# Designing a minibinder for a Veillonella N-acetyltransferase domain-containing protein

The target is an N-acetyltransferase domain-containing protein from Veillonella.

Target sequence: MDTVVKENHLRNPERDATAYVEALKREADGHLLLSLGSRGAVYSHLLEQNTKGKIRAWYDATGKLVGVLMFDVGKLWWTDKTVVMEETVFCIDKTYSGIQREAIRELERIARGYEAELIISGNVLSTGRTAKLVMNGYKKAGFEPICTDMVKVLAYE

Starting binder: KEFILEFRVIRKDLKGKEVEYINTITVTTSDEDLTPDTVAEQVKKEYKESDPNAELYLLLAEEL

The two are predicted to dock like this:
């Protein structure tokens, strides 16, 4: 790809949030956590993060949205030190490579701007072989795995 | 080449309320003929095609 544009806000928030939700829906089949998701909740959160400037969007040369990073900046409950927290990196166009690498670089820039002590990232959107590739990408960038998230689906009758 | 742009953007949200923010835009391209000014005009044009009612004011255009 010869041209990519990174923006700190969505160009057309409503259109772009719709495209994100539609792409995410296609990946939710068979995913335990995503199958519990709400299209409305995802849409509203994207718009909220966009208003806060806690989003980064990548567009190709034709203006197509190809990837989104959502993040937050705050403190963990046991420290007053600033932490950058990745909420998600979503590669909307799977034929466009390098979004994870660019998102990690952007997280580092964000962290330097906030004088953050660490970056916390995770991998909720990928499974199987893709999850392994994503984890290797974080490791190559200097991230260390420090915990495992565990999920129990509750059955109420 | 890499360029950094800053635009002040004025647009209306879903409720019709006017919102204003600074959008930082980074352009990575292999086109060696582009300059900061030509990149800024191209981005502004694409924005206006996406949202004709958005007002964009260029604050910064630099090659990195």
């Amino acid at each position: 790809m010869d041209t990519v544009v990174k923006e700190n806000h969505l160009r057309n928030p409503e259109r772009d949030a719709t495209a994100y939700v539609e792409a995410l829906k296609r990946e939710a089949d068979g995913h335990l956590l995503l199958s519990l998701g709400s299209r409305g909740a995802v849409y509203s959160h994207l718009l909220e993060q966009n208003t806060k400037g806690k989003i980064r969007a990548w567009y190709d040369a034709t203006g197509k949205l190809v990837g989104v990073l959502m993040f937050d900046v705050g403190k963990l409950w046991w420290t007053d030190k600033t932490v950058v927290m990745e909420e998600t990196v979503f590669c909307i166009d799977k034929t466009y490579s390098g979004i994870q690498r660019e998102a990690i670089r952007e997280l580092e820039r964000i962290a330097r701007g906030y004088e953050a002590e660490l970056i916390i990232s995770g991998n909720v959107l990928s499974t199987g072989r893709t999850a392994k590739l994503v984890m290797n990408g974080y490791k190559k960038a200097g991230f260390e795995p420090i915990c495992t998230d565990m999920v129990k689906v509750l059955a109420y009758e | 080449k890499e360029f950094i742009l800053e635009f002040r953007v004025i647009r209306k949200d879903l409720k019709g309320k006017e919102v204003e923010y600074i959008n930082t835009i980074t352009v990575t391209t292999s086109d060696e003929d582009l300059t900061p000014d030509t990149v800024a005009e191209q981005v502004k044009k694409e924005y206006k095609e996406s949202d004709p009612n958005a007002e964009l004011y260029l604050l910064l255009a630099e090659e990195l």

All structures and binding effects here are computed rather than measured, so experiments could tell a different story.

## The binder's second strand

We begin with N23R, in the binder's second strand. N23 has no contacts we can assign, because the starting design, our baseline for now, has no reliable position on the target. The mutant is predicted to bind more weakly. It too lacks a settled position, so contacts offer no explanation, and we keep N23.

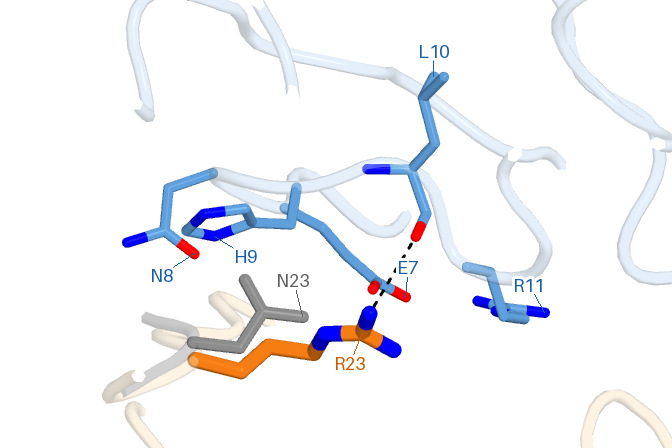
N23R beside target residues E7 to R11, with the old side chain in gray, the new one in orange and the target's residues in blue. Each close-up shows one of several predicted models, with close polar atoms joined by dashes; the text goes by what most predictions agree on, which may be fewer bonds.

Further along the strand, V27L lengthens a hydrophobic side chain that likewise has no known partner. It scores level with the baseline. The leucine does find a place against target T3 and V5, but with no predicted benefit it is not carried forward.

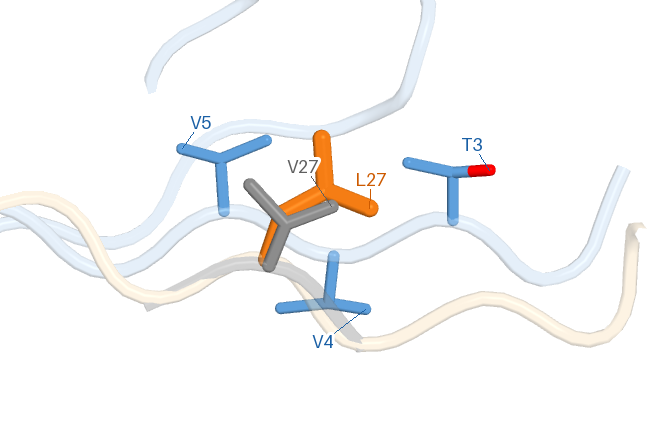
V27L with target T3, V4 and V5.

I25D puts a negative charge in place of an isoleucine whose contacts are also unknown. The mutant scores below the baseline, and its placement remains uncertain. Aspartate favors strands less than isoleucine does, which may contribute.

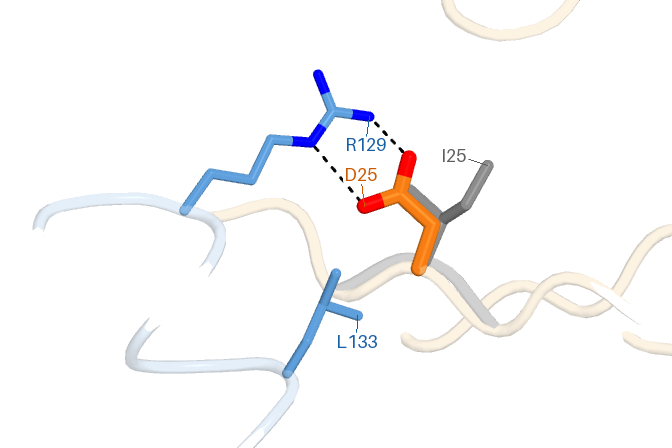
I25D with target R129 and L133, the old binder laid onto the new pose.

## Helix and strand positions

Now we move to the binder's helix for S50A, which removes the hydroxyl from a serine with no established contacts. This design is predicted to bind much more tightly, and it becomes the baseline. The binder now has a defined position: A50 rests against target R11, and its backbone hydrogen-bonds to target N12 and R15. Alanine probably helps by favoring the helix and presenting a small, nonpolar surface where the chains come close.

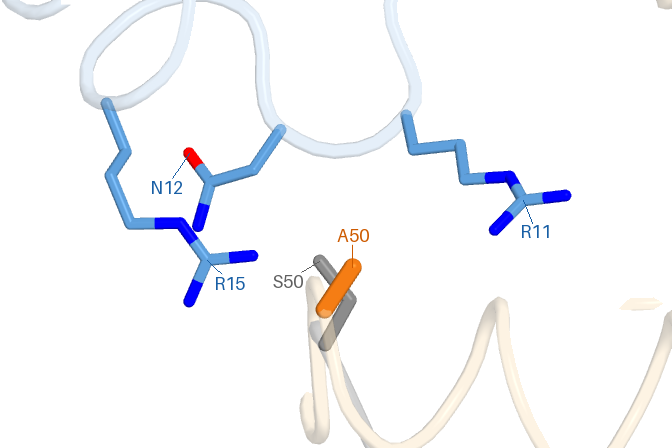
S50A with target R11, N12 and R15.

In this baseline, binder V27 lies against target V5, and we try V27Y. The mutation is predicted to destabilize the complex severely, and the binder can no longer be placed with confidence. Leucine was tolerated in the starting design, so the likely trouble is tyrosine's bulky ring or polar tip.

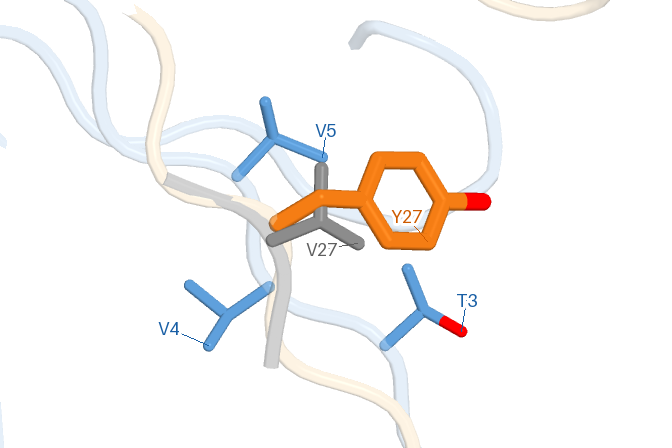
V27Y with target T3, V4 and V5.

A50L enlarges the binder's alanine that touches target R11, N12 and R15. It scores far below the baseline, with no dependable binding arrangement. Leucine also favors helices, so size seems the better explanation: it may hold the backbone too far from its hydrogen-bond partners.

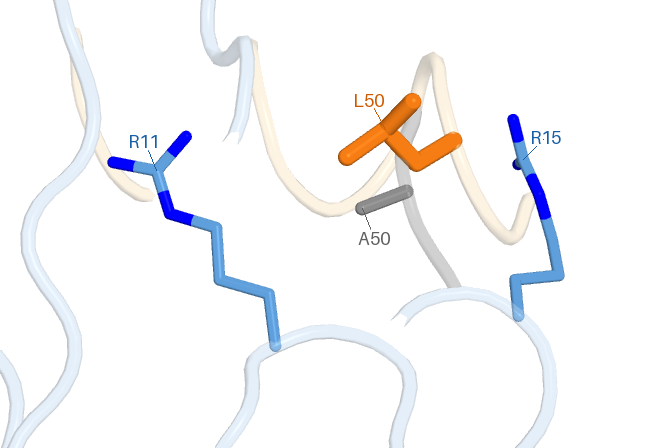
A50L with target R11 and R15.

One helical turn away, binder E46 forms a salt bridge with target R11. What happens with E46L? The complex is predicted to be greatly stabilized, and S50A/E46L becomes the baseline. The salt bridge is gone, and L46 packs against target T62. An exposed salt bridge often contributes little because water competes for both charges, so covering the threonine's nonpolar surface is plausibly the better bargain.

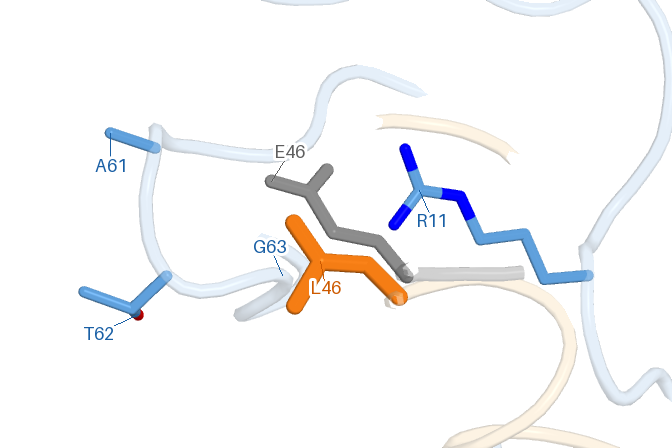
E46L with target R11, A61, T62 and G63.

## Around target residues 7 to 11

Binder N23 now hydrogen-bonds to target E7 and to the backbone of N8 and H9, while also packing against H9. N23Q extends its amide by one carbon. The mutant is predicted to bind far more weakly.

Q23 keeps most of those contacts and adds a hydrogen bond to the H9 side chain, but loses the one to the N8 backbone. Elsewhere, the backbones of binder I22 and T24 gain bonds to target N8, while binder D51 leaves target N12. The new bonds evidently do not compensate, which suggests that asparagine's shorter reach fits this site better.

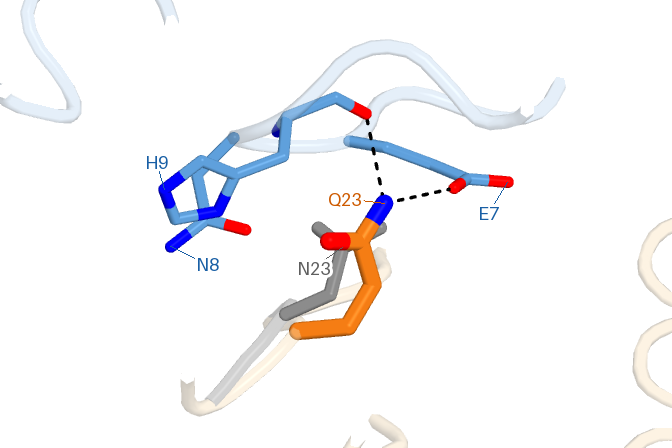
N23Q with target E7, N8 and H9.

Binder Y21 also leans on target H9, and here we try Y21P. It scores well below the baseline, and the binder's position becomes uncertain. Proline removes the aromatic ring and also lacks the backbone NH that strands use for pairing, so either loss could matter.

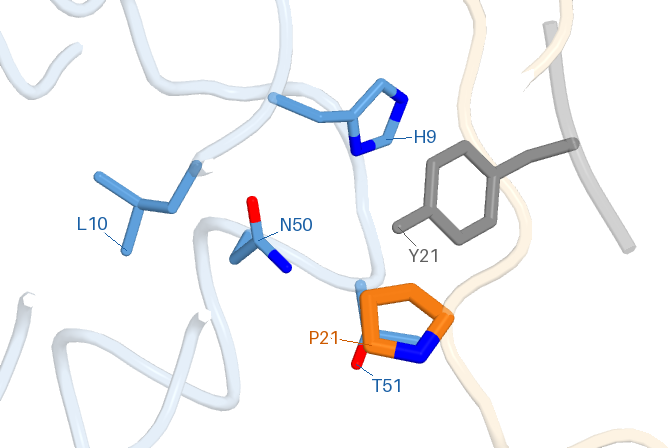
Y21P with target H9, L10, N50 and T51, the variant laid onto the earlier design's pose.

T24L changes a binder residue that meets target N8 through a backbone-to-backbone hydrogen bond. Predicted binding is essentially unchanged. L24 preserves the bond and adds side-chain contact with N8, but that contact seems to be worth little, and T24 stays.

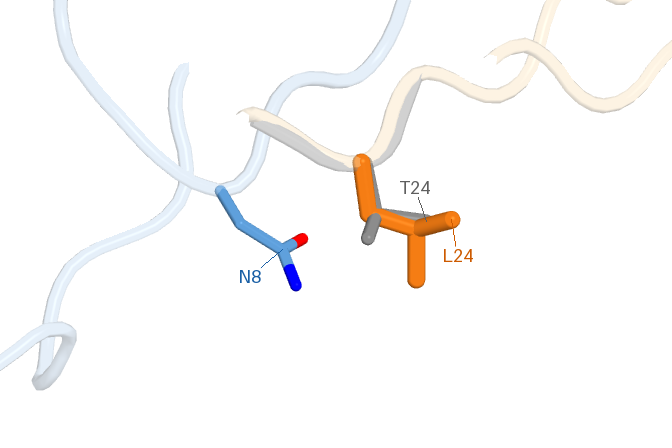
T24L with target N8.

With Y21Q, a flexible amide replaces the binder's ring against target H9. The mutation is predicted to destabilize the complex strongly. Q21 still touches H9, but binder N23 loses its hydrogen bonds to target E7 and the N8 and H9 backbone. In exchange, N23 bonds to the H9 side chain and the backbone of binder T24 gains a bond to N8. Taken with the proline result, this suggests that tyrosine holds H9 in a way that supports the neighboring network.

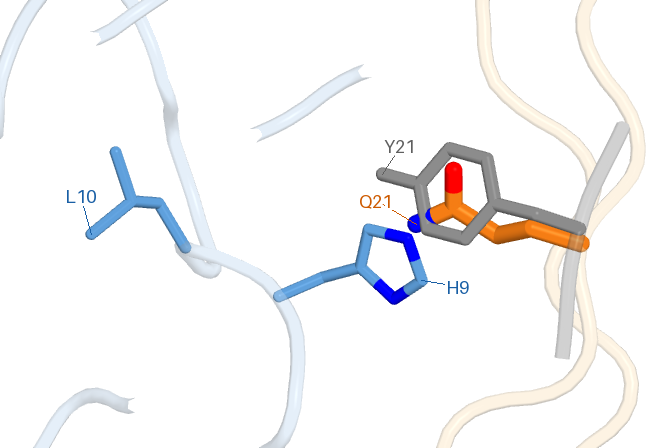
Y21Q with target H9 and L10.

On the binder's helix, Y47 packs against target R11, and Y47F removes only its hydroxyl. This design scores below the baseline. F47 still meets R11 and binder L46 gains contact with target G63, while binder N23 stops packing on target H9. The hydroxyl may help position the helix, but it has no identified partner, so the contacts do not fully explain the drop.

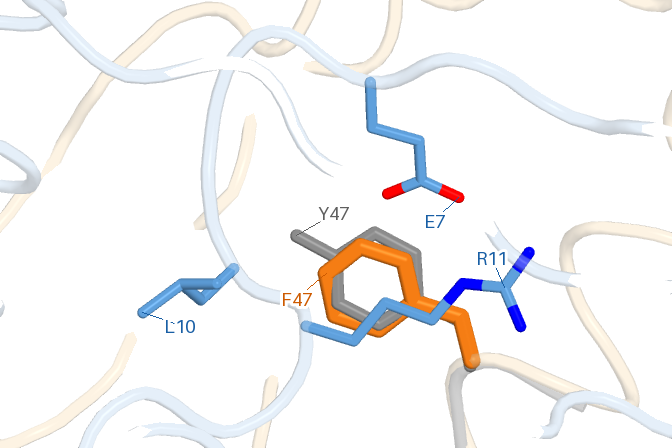
Y47F with target E7, L10 and R11.

T24A shrinks the binder residue whose backbone pairs with target N8. It scores about the same as the baseline, which we keep. Like leucine, alanine retains the hydrogen bond and touches N8. With three quite different side chains performing alike, the backbone appears to do the work here.

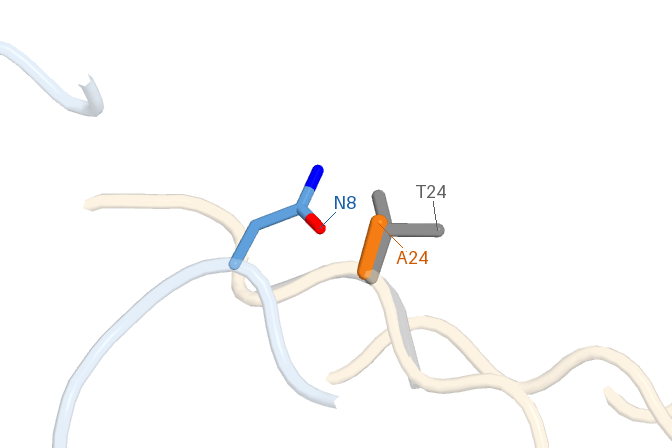
T24A with target N8.

## Side chains facing the target's strand and loop

Binder I25 packs against target E7, and I25F puts an aromatic ring there. The mutant is predicted to bind much more weakly. F25 reaches target V5 as well as E7, but binder D51 loses its contact with target N12. Perhaps the rigid ring shifts the binder enough to disturb that distant contact.

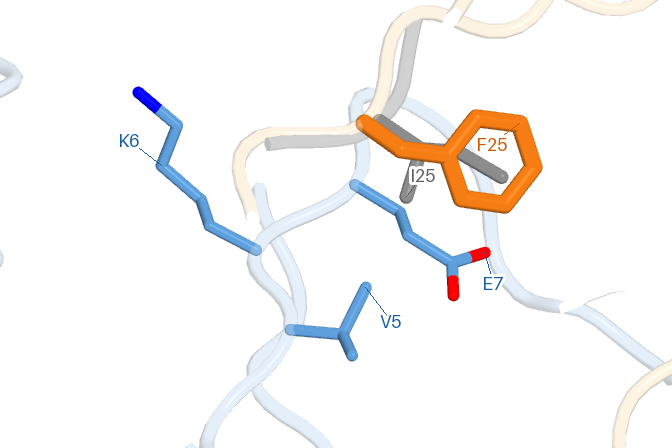
I25F with target V5, K6 and E7.

I25Q instead offers target E7 a polar neighbor in place of the isoleucine. It falls far below the baseline in score, and no trustworthy placement emerges. Together with the earlier aspartate, it suggests that this position needs a nonpolar side chain, even beside a glutamate, whose carbon stem offers a surface for packing.

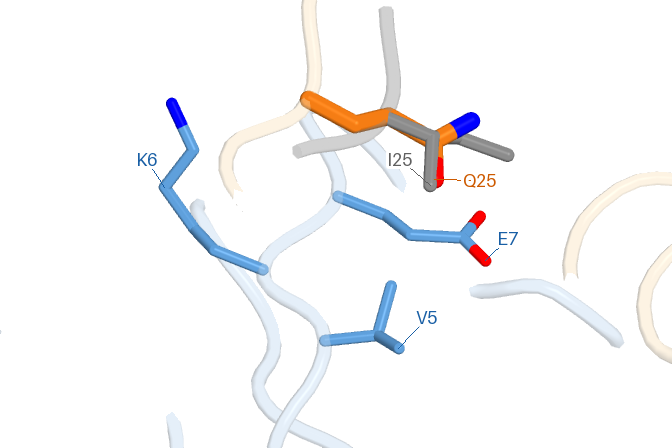
I25Q with target V5, K6 and E7.

I25M swaps the same E7-facing isoleucine for an unbranched hydrophobic chain. The predicted stability of the complex hardly moves, and I25 stays. M25 touches target V5 and E7, while binder D31 loses contact with target M1. Phenylalanine reached the same two residues, so methionine's slimmer, more flexible shape probably explains why it is tolerated.

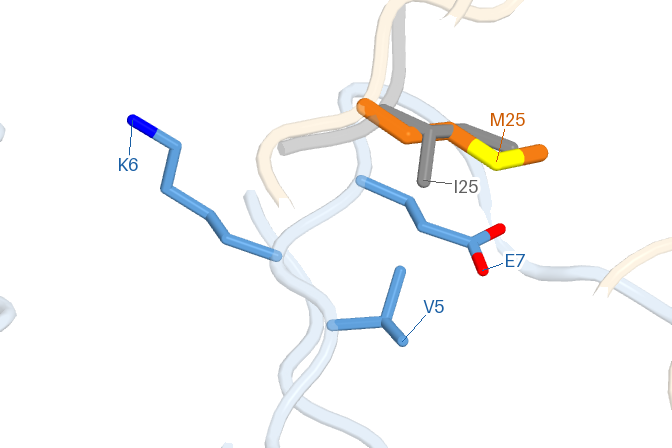
I25M with target V5, K6 and E7.

A50F places a ring where the binder's alanine nestles against target R11 and bonds to N12 and R15. This is predicted to destabilize the complex sharply, leaving the binder without a well-defined position. As with leucine, there seems to be too little room.

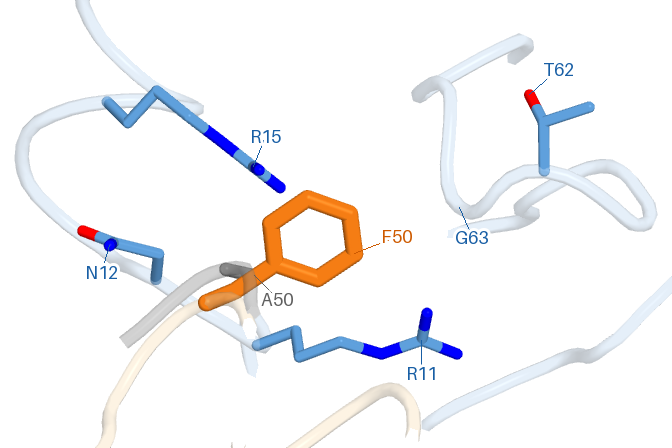
A50F with target R11, N12, R15, T62 and G63.

## The whole interface

The best design overall is S50A/E46L, which has a confidently modelled interface and is predicted to bind far more tightly than the starting binder.

Final binder: KEFILEFRVIRKDLKGKEVEYINTITVTTSDEDLTPDTVAEQVKKLYKEADPNAELYLLLAEEL

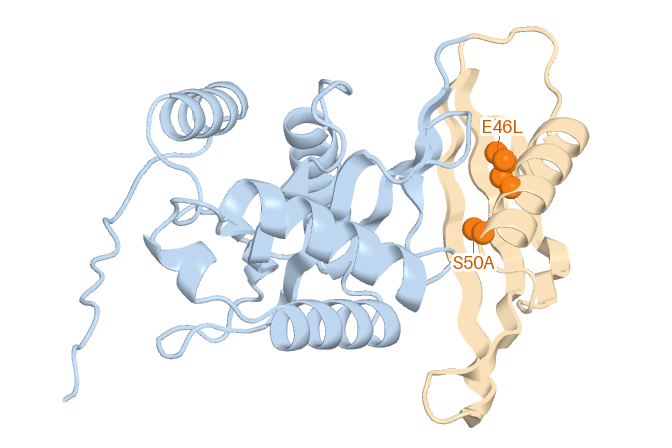
The final complex, with the target in pale blue, the binder in pale orange and the side chains that differ from the start as orange spheres.

So what does this target want? The predictions favor a binder strand paired with the target's N-terminal stretch, with the backbones of binder T24, T26, T28 and S30 bonding to target N8, K6, V4 and D2, respectively. Binder T29 adds a hydrogen bond to target T3, and binder R11 forms a salt bridge with target E14, though neither position was varied.

Along that strand, the predictions favor tyrosine at 21 against target H9, and asparagine at 23 for its hydrogen bonds to target E7, N8 and H9. Position 24 accepts threonine, leucine or alanine. Positions 25 and 27 suit medium-sized aliphatic side chains: isoleucine or methionine against target E7, and valine, or possibly leucine, against target V5.

On the binder's helix, they favor leucine at 46 against target T62, tyrosine at 47 against target R11, and a small alanine at 50, whose backbone reaches target N12 and R15. They argue against extra bulk at 50, longer side chains at 23, proline or glutamine at 21, polar residues at 25, and aromatic rings at 25 or 27.